Nanobody mutations against a CopG domain protein

The target is the ribbon-helix-helix protein CopG domain-containing protein from Rhodobacterales: MSDYVPTSVSIPRDLADELAEIAEKIDEPLAVIYRQIVRVGIARGWDAKRLGLDNSRESGERRIVRVALSEGMKGEADALAEDHAFGRWFKEVAKQVVALHHWGDRGVWSLLQ

The starting nanobody, numbered sequentially along its chain, is: EVQLVESGGGLVQTGDSLRLSCAASGSLSSFQLVAWFRQAPGKQRELVARVNLPGETKYADFAKVRFTISRDTAKQTVYLQMSSLRPEDTAVYYCAVPRLSKEYWGQGTQVTVSS

The predicted pose of the binder on its target:
């Protein structure tokens, strides 16, 4: 039995809009899309170094989204984020998943259940 | 805005190697995925290979053995190393990046492989 706890993250508005559009097109709730993004990042071992995480700020409009994860998933994501905030890790993982989705790797959604 | 410039194409003989380069304006470390496509006359553009920011690669079946994609973030360049070239590899080769729901494409570089 997993209890999901939301974490608020700030991401670029265009990324948030794209994730919502993907969720609609594949007929999945947005919360499920967010969890799947985290699952992909964990499963592929995308750590801070591989993602090139830094503390720079991106320009442009931002949006607060709620990413609801089990304690275990959050712990694994935090370990991959290393010294960076979960939100910075999540944003970069989401950008990777969106890029893969658009260029034909729809298998990024294969873990949805 | 992103501009992509391919180079390294040319006329070669069957069995030769070529290395194509894709230089980008802006940092390639900020682009989540970079791909090479090719288009032979009268055919649809097809994926050759792609590499993402974490370094994961994917190749078309025809490319899996003979081609290697790599990136050099220090030089903001992505390479396609092609070996054992065949006449059927003759095509215009394009590098491309997705940026969210928008694609950016280079002008292409011609590769011609003679018998």
């Amino acid at each position: 039995m997993s209890d999901y706890v939301p974490t608020s993250v700030s991401i670029p508005r265009d990324l948030a809009d794209e994730l919502a559009e993907i969720a609609e097109k594949i007929d999945e709730p947005l919360a499920v899309i967010y969890r799947q993004i985290v699952r992909v990042g964990i499963a592929r071992g995308w750590d801070a170094k591989r993602l090139g995480l830094d503390n720079s700020r991106e320009s442009g409009e931002r949006r607060i989204v709620r990413v609801a994860l089990s304690e275990g998933m959050k712990g694994e994501a935090d370990a991959l984020a290393e010294d960076h905030a979960f939100g910075r890790w999540f944003k970069e993982v989401a950008k990777q998943v969106v890029a893969l989705h658009h260029w034909g790797d729809r298998g990024v959604w294969s873990l949805l259940q | 805005e992103v501009q992509l410039v391919e180079s390294g194409g040319g006329l070669v003989q069957t069995g030769d190697s070529l290395r194509l380069s894709c230089a980008a304006s802006g940092s390639l470390s900020s682009f989540q995925l970079v791909a090479w496509f090719r288009q032979a006359p009268g055919k649809q553009r097809e994926l050759v290979a792609r590499v993402n920011l974490p370094g994961e690669t994917k190749y078309a079946d025809f490319a899996k053995v003979r081609f290697t994609i790599s990136r050099d973030t220090a030089k903001q360049t992505v390479y396609l190393q092609m070996s054992s070239l065949r006449p059927e590899d003759t095509a215009v080769y394009y590098c491309a990046v997705p940026r969210l729901s928008k694609e950016y494409w280079g002008q292409g570089t011609q590769v011609t492989v003679s018998s």

All structures here are computed, as is every judgment of whether a mutation helps, harms or preserves binding; nothing is measured.

Q: What does P54Y do in the binder's CDR2?

A: Predicted affinity decreases sharply. Pro54 rests against the target's Trp46, Arg50 and Gln96, and its backbone hydrogen-bonds to that arginine. The mutant cannot be placed reliably, so the likely cost of trading a compact, rigid ring for a bulky one is only an inference.

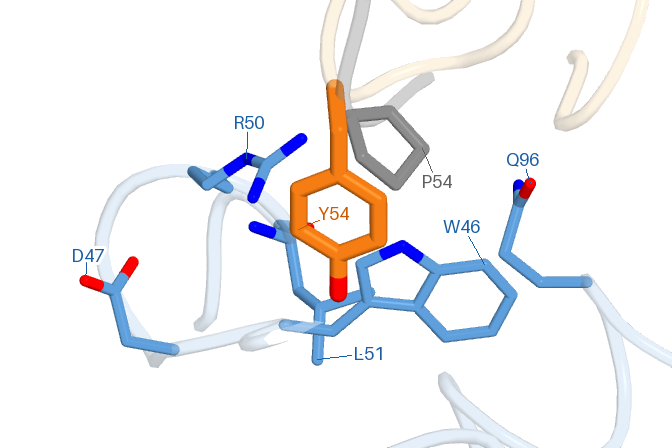
P54Y overlaid on the earlier pose near target Trp46, Arg50 and Gln96, with the old side chain gray, the new one orange and target residues blue. These views use one predicted model apiece and draw its polar contacts as dashes; the text goes by what most predictions agree on, which may be fewer bonds.

Q: How does L33Y, in CDR1, fare?

A: It is predicted to be highly damaging. Leu33 fits against a hydrophobic patch formed by the target's Ala99, Leu100 and Trp103. No dependable binding mode emerges with tyrosine, which may be too long and polar for this spot.

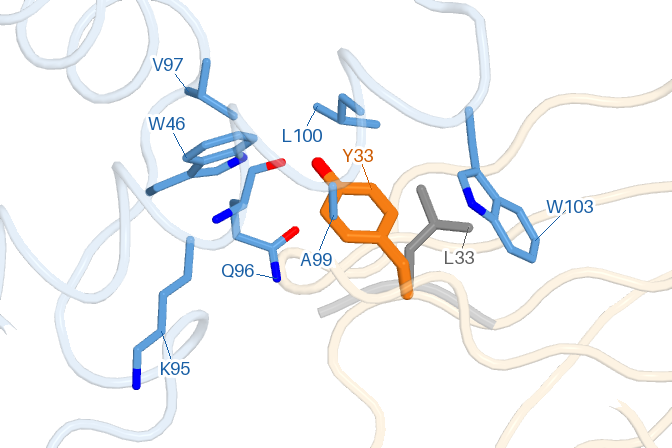
L33Y overlaid on the earlier pose, with target Ala99, Leu100 and Trp103.

Q: What follows from N52M in CDR2?

A: The mutant badly underperforms in silico. Asn52 hydrogen-bonds to the target's Gln96, a role methionine is poorly equipped to fill. The mutant's placement is uncertain, so that lost bond is just one possible cause.

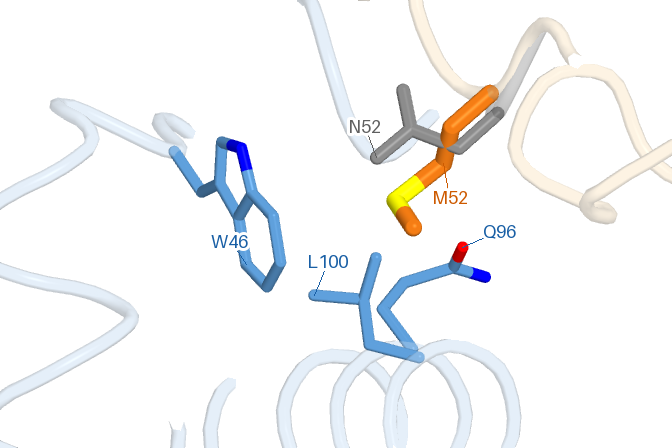
N52M beside target Trp46, Gln96 and Leu100.

Q: What about S101G in CDR3?

A: It is predicted to be neutral, and the starting design remains the current lead. Ser101 only grazes the target's Glu18 and His102, while glycine makes a backbone hydrogen bond to Glu18. The serine hydroxyl seems dispensable in this design.

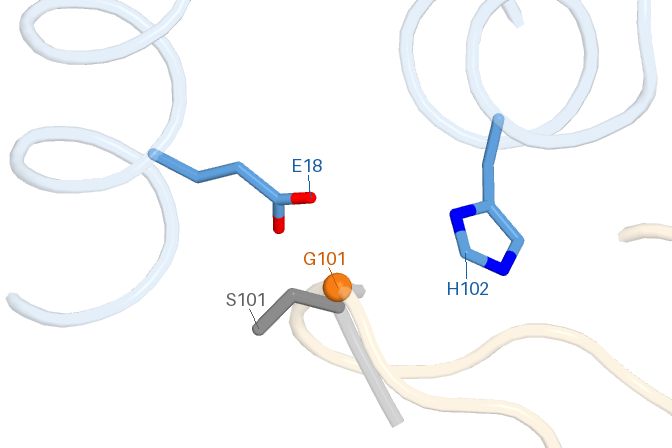
S101G beside target Glu18 and His102.

Q: What is the effect of R50L in the binder's CDR2?

A: It is expected to enhance affinity, and this mutant becomes the current lead. The binder's Arg50 forms a salt bridge with target Asp105, whereas leucine merely brushes target Trp103. The contacts do not explain the gain. Perhaps housing a long, charged side chain beside a hydrophobic patch costs more than the bridge repays.

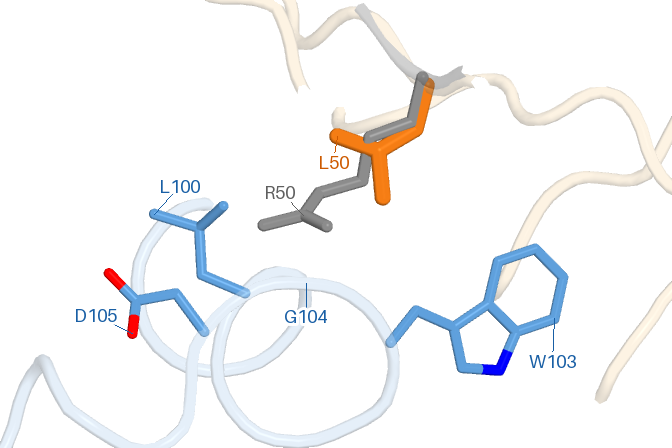
R50L with target Leu100, Trp103 and Asp105.

Q: With Leu50 in place, how does P54L perform?

A: It is predicted to be strongly deleterious. Proline still nestles against target Trp46, Arg50 and Gln96, but the leucine mutant has no trustworthy pose. Hydrophobic character alone appears insufficient here.

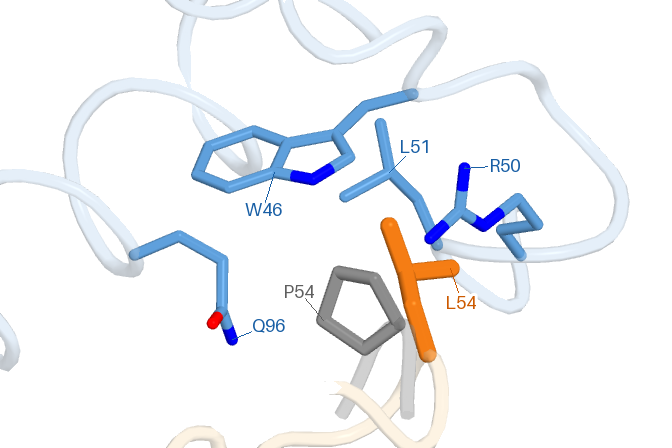
P54L overlaid on the earlier pose, with target Trp46, Arg50 and Gln96.

Q: What does S101T do to the current lead?

A: Predicted affinity decreases. Serine lightly touches the target's Glu18, and threonine skims both Glu18 and Glu21. Such faint contacts explain little. Since glycine was tolerated earlier, threonine's branched side chain may restrict the loop.

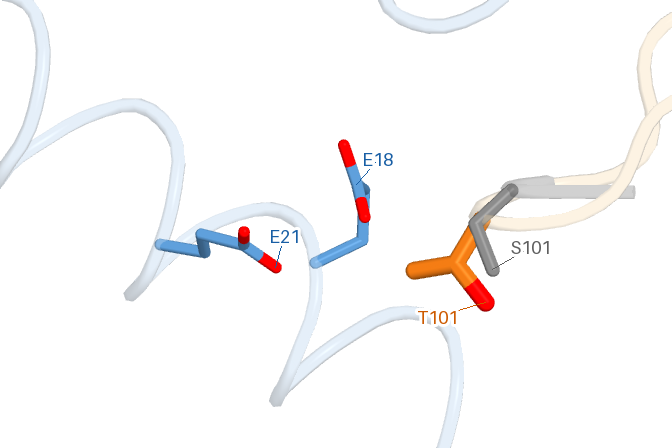
S101T beside target Glu18 and Glu21.

Q: How does P54Y fare in the Leu50 background?

A: It is expected to reduce affinity greatly. As before, proline's fit against target Trp46, Arg50 and Gln96 gives way to a complex that cannot be modelled with confidence. Changing binder position 50 has evidently not made tyrosine acceptable.

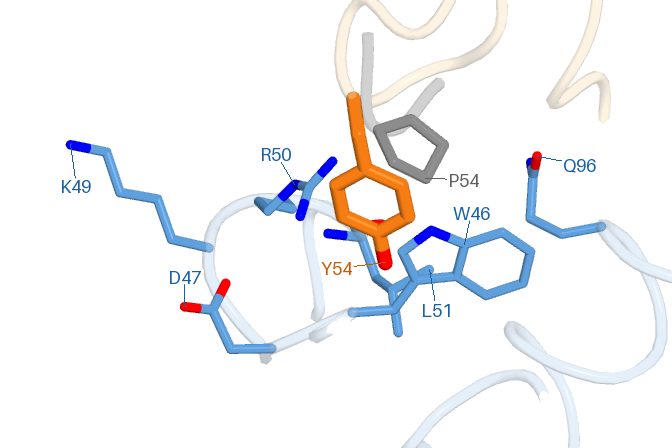
P54Y overlaid on the Leu50 design's pose, with target Trp46, Arg50 and Gln96.

Q: And P54V?

A: This mutant underperforms the current lead by a wide margin in silico, and its pose is unreliable. Valine is close to proline in size, so bulk cannot be the whole story. Taken together, tyrosine, leucine and valine suggest that proline's ring shapes the CDR2 backbone to meet target Trp46 and hydrogen-bond to target Arg50.

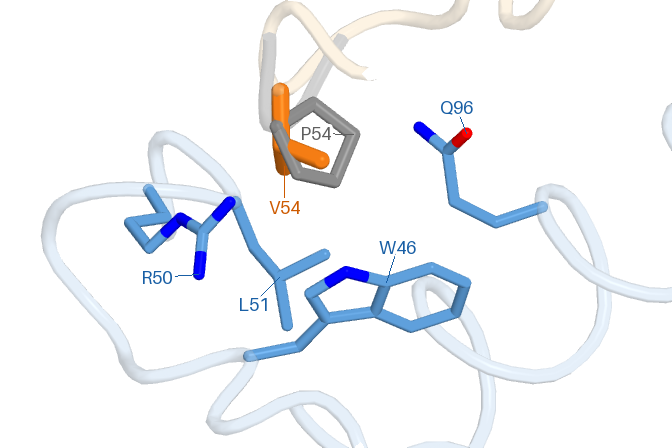
P54V among target Trp46, Arg50, Leu51 and Gln96.

Q: What happens with E56W in CDR2?

A: Predicted affinity falls steeply. Glu56 makes salt bridges with the target's Arg44 and Arg50, and both lies against and hydrogen-bonds to its Trp46. Tryptophan yields no credible pose, probably because a large, uncharged ring cannot replace a carboxylate at this positive site.

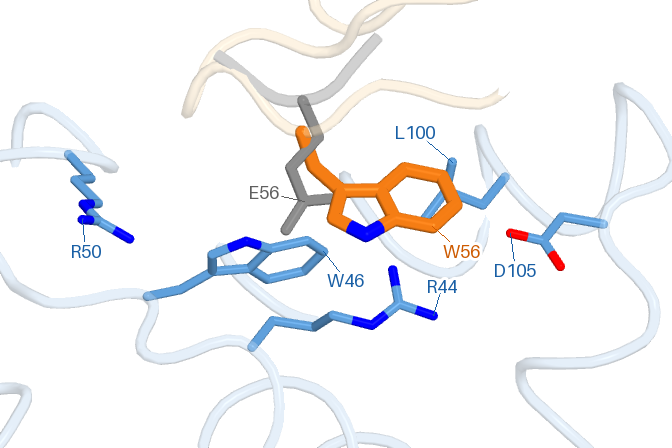
E56W with target Arg44, Trp46 and Arg50.

Q: How does N52S compare with the current lead?

A: It is predicted to be severely damaging. In the current lead, Asn52 makes only glancing contact with target Trp46, Gln96 and Leu100, and the serine mutant cannot be positioned with any assurance. Those contacts do not account for so large a loss. With both methionine and serine faring poorly, asparagine may be supporting the loop's shape.

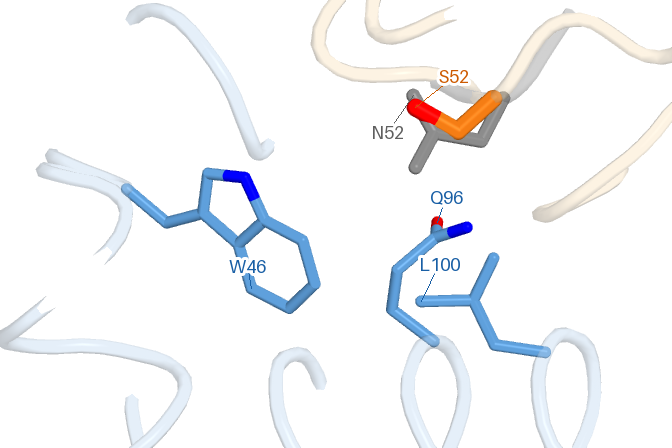
N52S beside target Trp46, Gln96 and Leu100.

Q: What comes of P98A in CDR3?

A: Predicted affinity increases markedly, and the mutant takes over as the current lead, keeping Leu50. Proline and alanine both sit against the target's Trp103, so the differences lie elsewhere. The binder's Leu100 gains contact with target Glu18, Lys95 and Val98, while binder Gln32 loses its backbone hydrogen bond to target Gln96. Removing proline's constraint plausibly lets CDR3 settle better onto the target's helices.

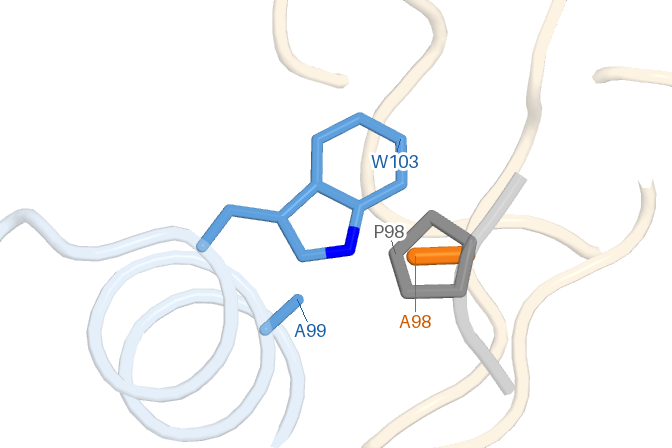
P98A with target Ala99 and Trp103.

Q: What does A98Y do at the same position?

A: It is predicted to be tolerated, with no clear gain, so Ala98 stays. Tyrosine reaches target Ala99 and His102 as well as Trp103. Binder Gln32 regains its bond to target Gln96, and binder Lys58 hydrogen-bonds to the backbone of target Gly104. However, binder Leu100 gives up target Glu18, Lys95 and Val98. These changes seem to cancel, suggesting that being free of proline matters more than size here.

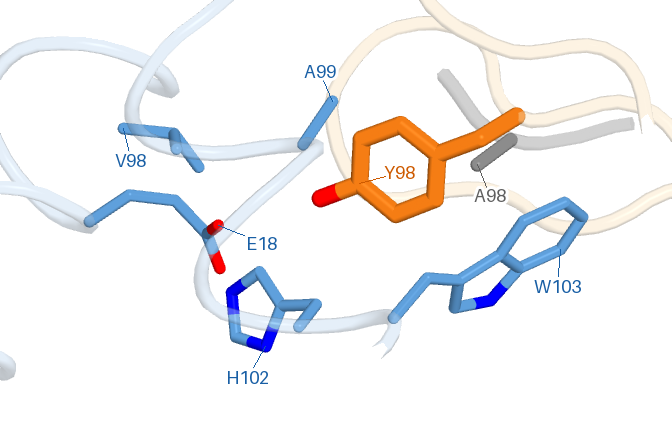
A98Y with target Ala99, His102 and Trp103.

Q: What is the result of V34P in CDR1?

A: It is predicted to be very deleterious. Val34 only skirts target Trp103, and proline makes no lasting target contact. Binder Leu53 gains a backbone hydrogen bond to target Gln96, but binder Leu100 loses target Glu18 and Lys95, and binder Ser101 loses target His102. Proline lacks a backbone NH and may distort the strand here, displacing CDR3.

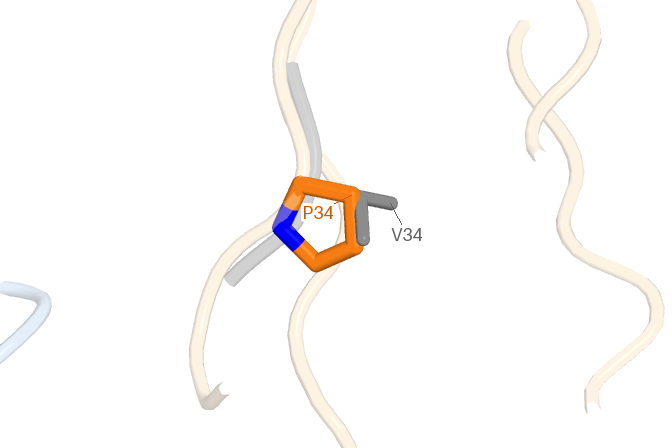
V34P, with no target residue near enough to be drawn.

Q: How does L50G fare in the binder's CDR2?

A: Predicted affinity is essentially unchanged, and Leu50 is kept. Leucine lightly meets target Leu100 and Trp103, while glycine has no consistent contact. This suggests that R50L helped by removing arginine more than by adding leucine.

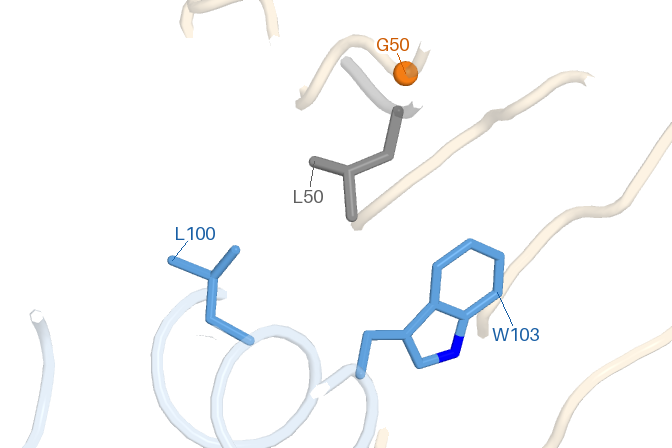
L50G beside target Leu100 and Trp103.

Q: What does E103M do in CDR3?

A: The mutant outperforms the current lead in silico and replaces it. The binder's Glu103 lies against target His102 and Trp103 and hydrogen-bonds to the histidine; methionine keeps only the tryptophan contact. Binder Gln32 recovers its backbone bond to target Gln96, and binder Lys58 bonds to the backbone of target Gly104. Against that, binder Arg99 approaches the like-charged target Lys95, binder Leu33 loses target Leu100, and binder Ala35 and Phe37 lose target Trp103. An uncharged, flexible side chain may suit the tryptophan better, though these mixed shifts leave the cause open.

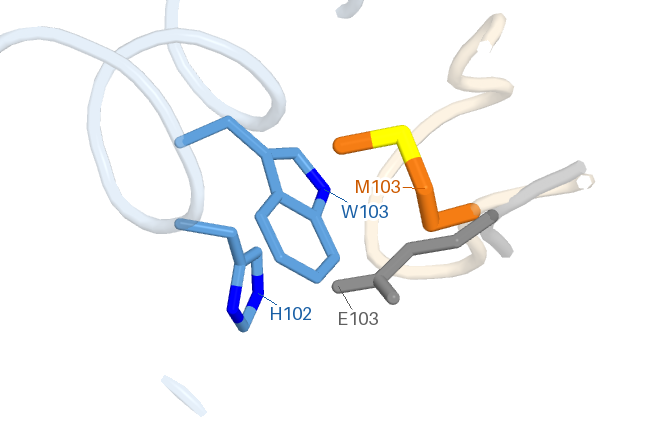
E103M with target His102 and Trp103.

The best design overall carries R50L, P98A and E103M. It has a confidently modelled interface and far outperforms the start in silico: EVQLVESGGGLVQTGDSLRLSCAASGSLSSFQLVAWFRQAPGKQRELVALVNLPGETKYADFAKVRFTISRDTAKQTVYLQMSSLRPEDTAVYYCAVARLSKMYWGQGTQVTVSS

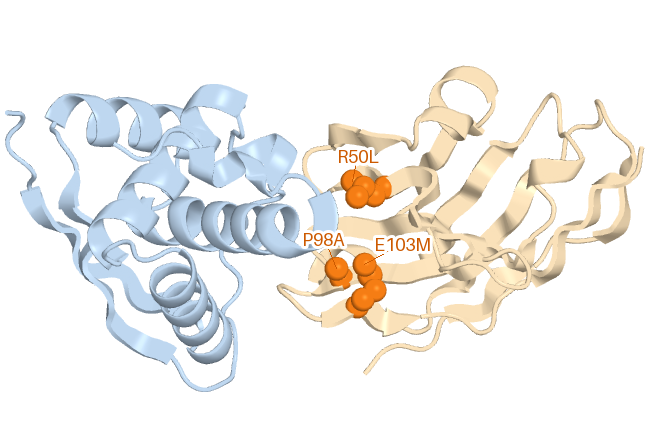
The final complex, with the target pale blue, the binder pale orange and side chains that differ from the start as orange spheres.

The predictions favor a binder that surrounds the target's Trp103 with uncharged, largely hydrophobic side chains: Leu33, Met103, and alanine or tyrosine at 98. The binder's Leu100 lies along target Asp14, Leu15, Glu18, Lys95 and Val98, flanked by Arg99, which pairs with Asp14, and Ser101, which hydrogen-bonds to Glu18. Binder Gln32 and Lys58 add hydrogen bonds to target Gln96 and Gly104, although positions 32, 58, 99 and 100 are untested by mutation.

In CDR2, the predictions favor keeping Asn52, the rigid Pro54 against target Trp46, and the acidic Glu56 facing target Arg44 and Arg50. Binder position 50 does equally well with leucine or glycine, and 101 accepts serine or glycine. They disfavor replacing Asn52, Pro54 or Glu56, and placing tyrosine at binder position 33, proline at 34 or 98, arginine at 50 or threonine at 101.